# Reading an antibody interface with phage tail tip assembly protein K

The target is the MPN domain of tail tip assembly protein K from an Escherichia phage: MRQKTIDAIMAHAAAEYPRECCGVVAQKSRVERYFPCRNLSAEPTEHFHLSPEDYAAAEDWGTVVAIVHSHPDATTQPSELDKAQCDATLLPWHIVSWPEGDLRTIQPRGELPLLERPFV

The starting binder is an antibody Fv: VH: EVQLLESGGGLVQPGGSLRLSCAASGFLSSWSMMSWVRQAPGKGLEWVSSIFLINDNTYYADSVKGRFTISRDNSKNTLYLQMNSLRAEDTAVYYCARRNIYNLQPPPDNVVWGQGTTVTVSS VL: QAVLTQPASLSASPGASASLTCTLRSGISVGDKVIYWYQQKPGSPPQYLLRYGDDDNKQQGSGVPSRFSGSKDASANAGILLISGLQSEDEADYYCMISHKTQWVFGGGTKLTVL

Structure prediction before any mutation:
Amino acid sequence: MRQKTIDAIMAHAAAEYPRECCGVVAQKSRVERYFPCRNLSAEPTEHFHLSPEDYAAAEDWGTVVAIVHSHPDATTQPSELDKAQCDATLLPWHIVSWPEGDLRTIQPRGELPLLERPFV
Amino acid sequence: EVQLLESGGGLVQPGGSLRLSCAASGFLSSWSMMSWVRQAPGKGLEWVSSIFLINDNTYYADSVKGRFTISRDNSKNTLYLQMNSLRAEDTAVYYCARRNIYNLQPPPDNVVWGQGTTVTVSS
Amino acid sequence: QAVLTQPASLSASPGASASLTCTLRSGISVGDKVIYWYQQKPGSPPQYLLRYGDDDNKQQGSGVPSRFSGSKDASANAGILLISGLQSEDEADYYCMISHKTQWVFGGGTKLTVL
């Protein structure tokens, strides 16, 4: 992942704090870009729900290659829900912490039945 | 690697003011969190104030809110602590510290400390 | 109630190990925090030793010997600094720190004596 993409992700986490930020990384040809998405969760300090409209805008531009969200006031350790949703999307997830400022990437561990759409 | 050097300490009477400076040599990433930490004689470390360089958000310990102001130069290589309404309990060595909020490769030390500058508040 | 509690002193023999604890108060889980460790010798500024979040999120400071390591004891709600193969030069004050919300919080420090 390019440094300017990481910078954009971390800037988004900082701006949304103490809310969870969320978004996607997309690629087109040789260009990688972070698309911040609105968090539509009713409990945005503890959960995230990606705006479907913002996700679709990223897909209109290029191919979504990763999901991103932040853990405010915590570490980048994935929750059990994070792991399950990562598996369901079949995409890597980038988790950032703020104000700690760490980044961790988790990988999906196979093909699981999807119970919800990848906009979690 | 970043090196930090504090200056501006000295002897001041209660109710007086001082301005501390922290000069950084080397690159300060915009992802640095700059902090002032103090240590009273024979005591432990106490956080005083921080500024996040990415957005200039500032934060203060309750013991100094309303009296101290953290700031930086537009050049981004010098950190300041304006200390007003000084009290005897503000007597300490004042350290500047930088914490990176993202690990890069090769990773620099996540935290770097300055050498300290002494503030004595005495009548 | 202090946010971080460290024992005031600890003694150990050269060549032995010392386990320095940093206990978080009730209501703050050690699982949610990256624990930072600093060494301070008399008349000197603190020196960064390491930080520990978990085995996949940690950093050893530059020039810090591998005999210094961090861990957590979840049942005690504590960060741990382990110093193995103690040397006389390890005699110092040791501070833990966390970032709690937007603030830094230090423990009271532990004076390690190597006898």

The site joins a helix bearing D7, M10 and A11 to a strand-and-loop stretch with nonpolar W98 and P99 and charged E100, D102 and R104. Binder residues are marked HC (heavy chain) or LC (light chain) and numbered sequentially along each chain; unmarked residues are the target's. All structures and binding effects here are computed, not measured.

## 1. HC S30→R and HC I101→V

Q: Should I expect these mutations to boost binding?

A: Yes, a boost is likely. HC S30 has no stable partner, whereas arginine forms a salt bridge with D7. The smaller HC V101 keeps W98 but loses G101. Charge pairing may explain the gain, though neither mutation is tested alone. Both carry forward.

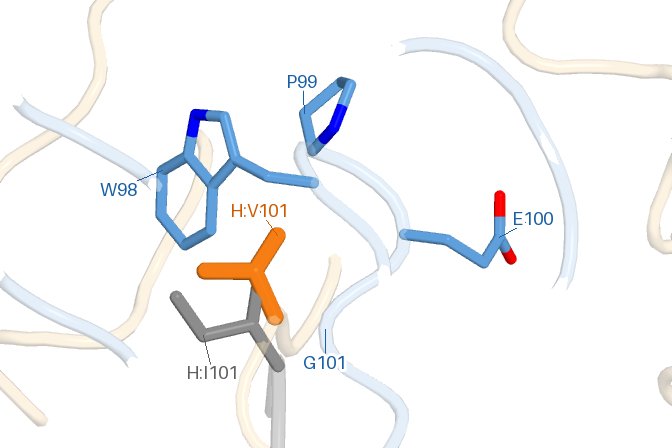
HC I101→V beside W98, P99, E100 and G101, with the old side chain gray, the new orange and target residues blue. These views use one predicted model apiece and draw its polar contacts as dashes; the text follows the consensus of the predictions, so the two can differ.

## 2. HC W31→I and HC I54→W

Q: Can you tell me whether this pair improves or worsens predicted binding?

A: It worsens it greatly and is dropped. Beforehand, HC W31 lies against M10, A11 and W98, and HC I54 also meets W98. The variant cannot be placed reliably on the target, so no new contacts explain the loss.

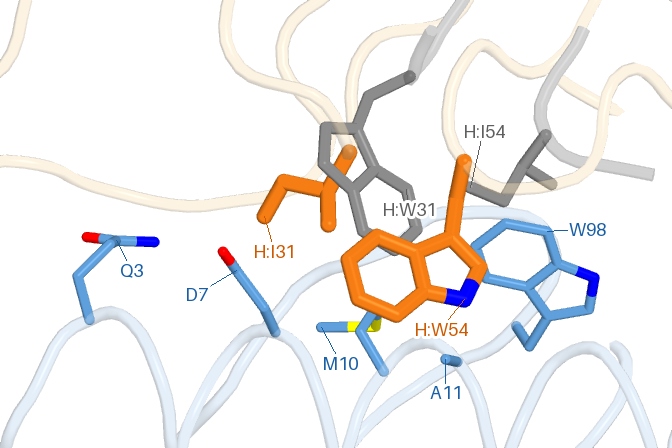
HC W31→I and HC I54→W near D7, M10, A11 and W98.

## 3. HC I54→V and HC N55→G

Q: Is the antibody predicted to bind better with these smaller residues?

A: No, worse, so neither stays. HC V54 still meets W98, but glycine loses the faint touch of HC N55 on A14, and the HC R30 bridge to D7 disappears. Glycine's flexibility may loosen CDR-H2.

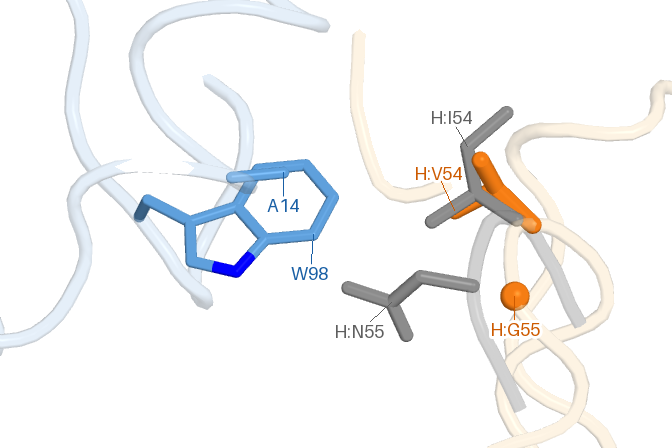
HC I54→V and HC N55→G beside A14 and W98.

## 4. HC W31→Y, HC Y102→K and LC T102→Y

Q: Should I expect this trio to strengthen binding?

A: No, expect a steep decline. HC Y31 keeps A11 and W98 but loses M10. HC K102 trades tyrosine's hydrogen bonds to Q3 and D7, and its packing against I6 and M10, for a salt bridge with D102. LC Y102 retains Y17. The binder shifts, plausibly because its hold on the helix loosens, and the variant is discarded.

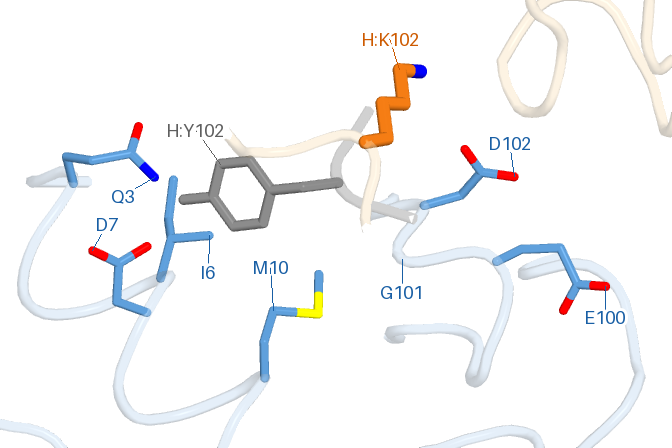
HC Y102→K with Q3, I6, D7, M10 and D102.

## 5. HC I54→L, HC L104→A and LC D54→Y

Q: Do these mutations improve or worsen modelled binding?

A: They worsen it and are set aside. HC L54 loses W98, and HC A104 gives up leucine's contacts with I6 and L103. LC Y54 replaces a salt bridge to R104 with packing there and along T75–Q77, plus a hydrogen bond to T76. These gains apparently fall short of the losses.

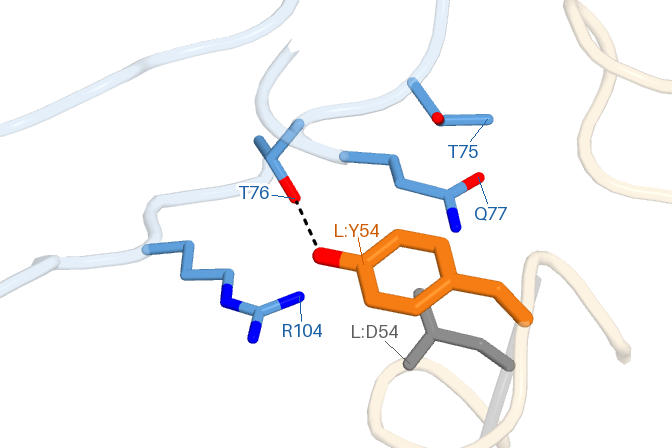
LC D54→Y beside T75, T76, Q77 and R104.

## 6. HC W31→F, HC I54→L and LC R51→N

Q: Does the modelled antibody bind better with this set?

A: No, far worse, and none is kept. HC F31 meets D7 and M10 but leaves A11 and W98, while HC L54 moves from W98 to A11. Neutral LC N51 loses arginine's salt bridges to E100 and D102. Both packing and charge may contribute.

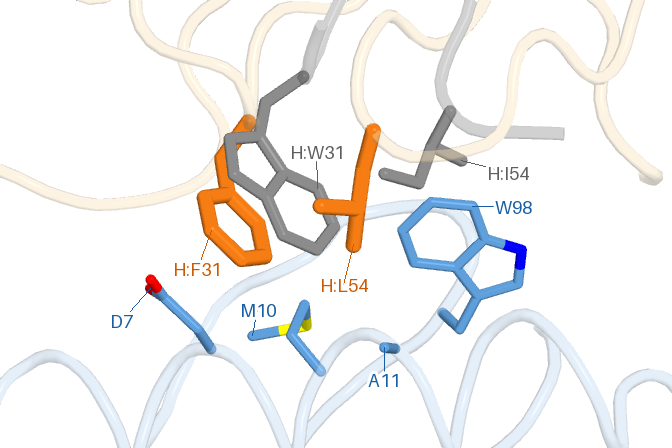
HC W31→F and HC I54→L with D7, M10, A11 and W98.

## 7. HC W31→I and LC V34→T

Q: Should I expect a boost in binding here?

A: No, expect a large decline; variant 1 remains the best design so far. The mutations remove the ring lying on M10, A11 and W98 and make LC V34, which rests against E100, polar. The new arrangement is too uncertain to interpret. Tryptophan's broad ring probably matters, since variants 2, 4 and 6 also replace it and fare much worse.

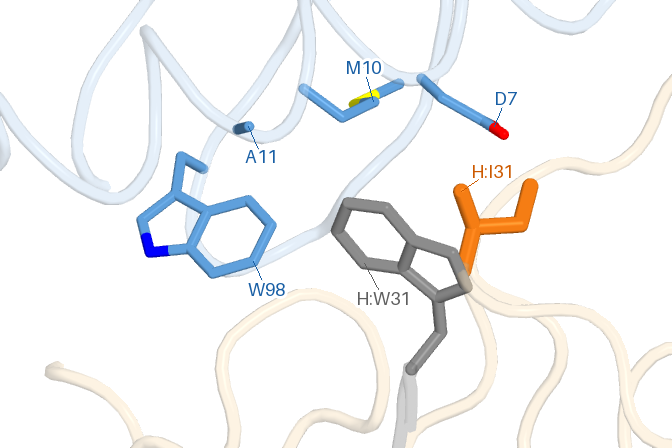
HC W31→I near D7, M10, A11 and W98.

## 8. HC N100→P, HC N103→T and LC N57→Y

Q: Can you tell me whether this combination helps or hurts predicted binding?

A: It helps greatly, and all three carry forward. Where LC N57 simply rests against D102, tyrosine also reaches E100, hydrogen bonding to its side chain and backbone. HC P100 loses a marginal contact with E100, and HC T103 surrenders hydrogen bonds along E100–D102. Elsewhere, HC F52 and HC Y59 gain Y17, while LC R51 loses its salt bridges. The ring's reach, or a CDR-H3 stiffened by proline, could be responsible.

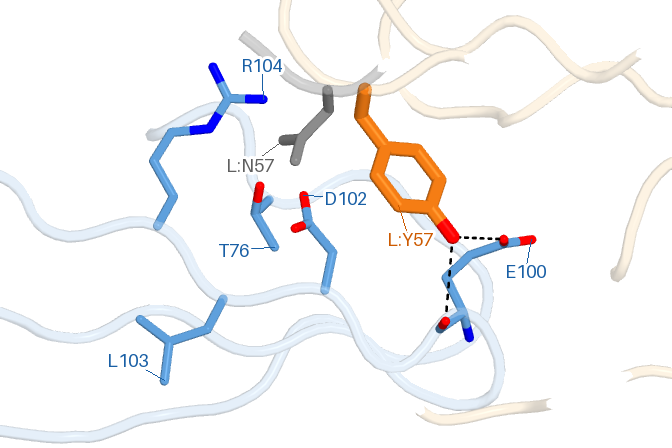
LC N57→Y with T76, E100, D102, L103 and R104.

## 9. HC Y102→F and LC T102→R

Q: Is binding predicted to be better with this pair?

A: No, far worse, so both are dropped. HC F102 lacks the hydroxyl for hydrogen bonding to Q3 and D7, and also leaves I6 and M10, making backbone bonds with E100 and D102 instead. LC R102 keeps Y17 and P18 but loses a backbone bond to Y17. As in variant 4, lost helix contact is a plausible cause.

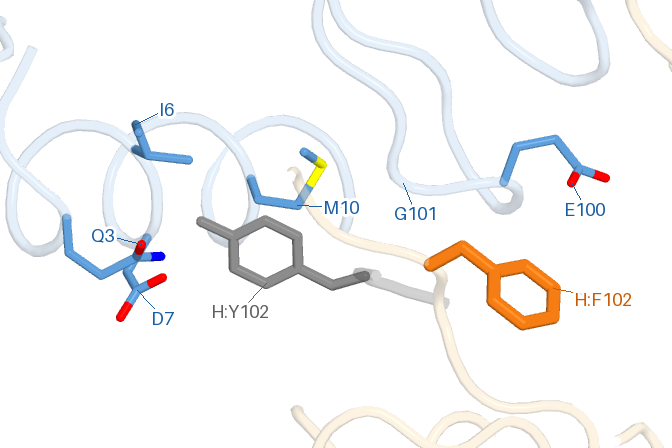
HC Y102→F with Q3, I6, D7, M10 and E100.

## 10. HC V101→E and LC R51→Y

Q: Should I expect these mutations to tighten binding?

A: No, expect little change; variant 8 stays the best design so far. HC E101 loses valine's packing against W98 and P99 and its backbone bond with G101. LC Y51 gives up only a glancing contact with E100. New packing, HC M33 against P99 and HC Y102 against G101, may compensate.

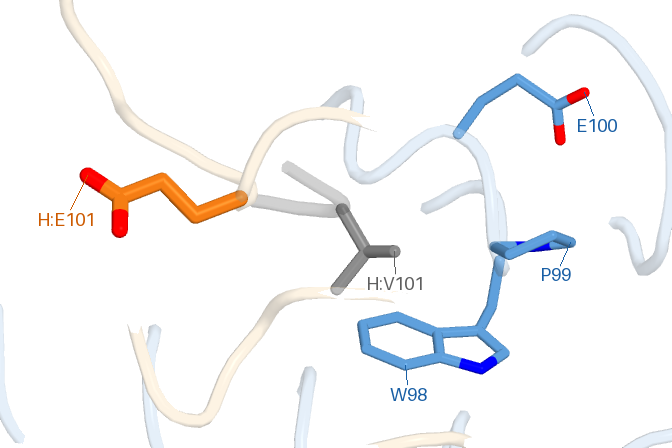
HC V101→E beside W98, P99 and E100.

## 11. HC F52→L and LC K101→S

Q: Does this pair improve or worsen computed binding?

A: It worsens it and is not retained. HC F52 spans Y17, W98 and P99, whereas leucine reaches only W98. LC S101 preserves the backbone bond to D73, which points toward the missing aromatic ring as the likelier cause.

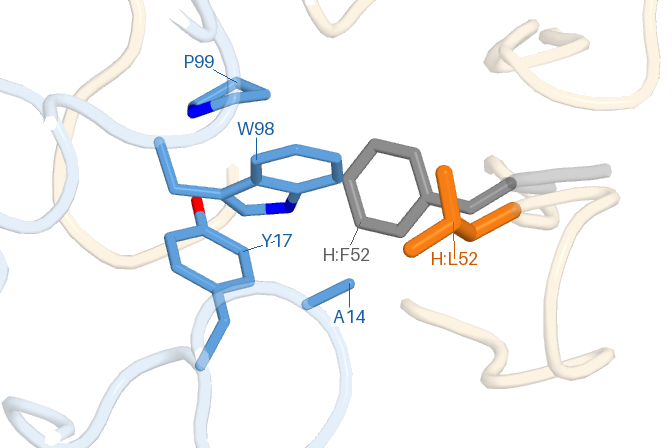
HC F52→L with A14, Y17, W98 and P99.

## 12. HC V101→I and LC Y57→N

Q: Is the antibody predicted to bind better with these starting residues restored?

A: No, far worse, and neither stays. HC I101 keeps W98 and G101 but loses P99. LC N57 hydrogen bonds to D102 but lets go of E100. HC F52 and HC Y59 also leave Y17. With HC P100 still present, proline seems insufficient to sustain variant 8's gain.

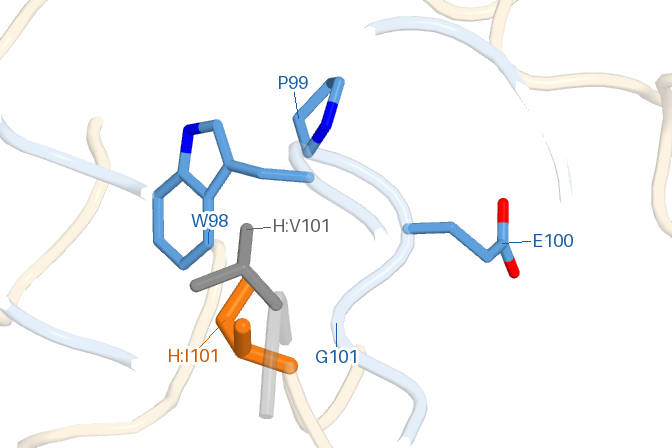
HC V101→I beside W98, P99, E100 and G101.

## 13. HC T103→N and LC Y57→H

Q: Should I expect this pair to boost binding?

A: Yes, a boost is likely, and both carry forward. LC H57 leaves E100, keeps D102, lies against R104 and hydrogen bonds to T76 and the L103 backbone. LC R51 regains its bridge to D102. HC T103 only grazes G101, and asparagine has no lasting contact, so the compact, polar histidine ring is the likelier contributor.

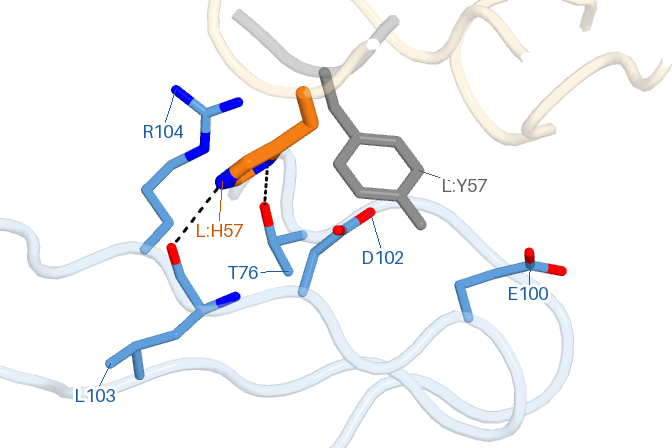
LC Y57→H with T76, E100, D102, L103 and R104.

## 14. HC F52→A, HC N55→F and LC T102→A

Q: Can you tell me whether this trio improves or worsens predicted binding?

A: It worsens it and is dropped. HC A52 loses Y17 and P99 and scarcely reaches W98. HC F55 swaps a hydrogen bond to the A14 backbone for packing against A11, A14 and A15. LC A102 keeps its backbone bonds but loses P18. The added ring apparently cannot offset these losses.

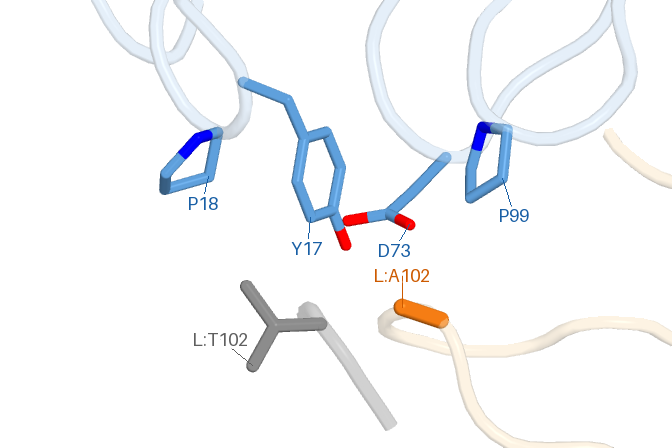
LC T102→A with Y17, P18, D73 and P99.

## What the target wants

The best design overall is variant 13: VH: EVQLLESGGGLVQPGGSLRLSCAASGFLSRWSMMSWVRQAPGKGLEWVSSIFLINDNTYYADSVKGRFTISRDNSKNTLYLQMNSLRAEDTAVYYCARRPVYNLQPPPDNVVWGQGTTVTVSS VL: QAVLTQPASLSASPGASASLTCTLRSGISVGDKVIYWYQQKPGSPPQYLLRYGDDDHKQQGSGVPSRFSGSKDASANAGILLISGLQSEDEADYYCMISHKTQWVFGGGTKLTVL

It carries HC S30→R, HC N100→P, HC I101→V and LC N57→H, and is predicted to bind far better than the start.

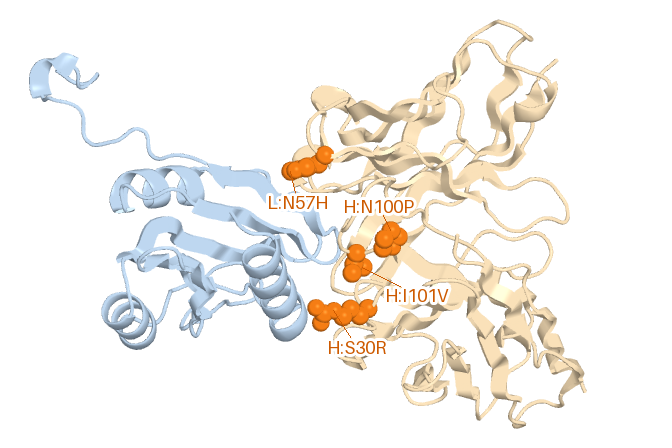
The final complex, with the target pale blue, the binder pale orange and side chains that differ from the start as orange spheres.

Because mutations come in groups, preferences at single positions are inferences. The predictions favor aromatic coverage of the helix and nearby nonpolar surface: tryptophan at HC 31 over M10, A11 and W98, tyrosine at HC 102 reaching Q3 and D7, and phenylalanine at HC 52 across Y17, W98 and P99. HC I54 and HC V101 add branched packing against W98. HC R30 is less certain, as its salt bridge is absent from the final interface.

Around D102 and R104, the predictions favor a hydrogen-bonding ring at LC 57, with histidine in the best design, flanked by the complementary charges of LC R51 and LC D54. They argue against shrinking the heavy-chain aromatics, removing the HC Y102 hydroxyl or returning LC 57 to asparagine.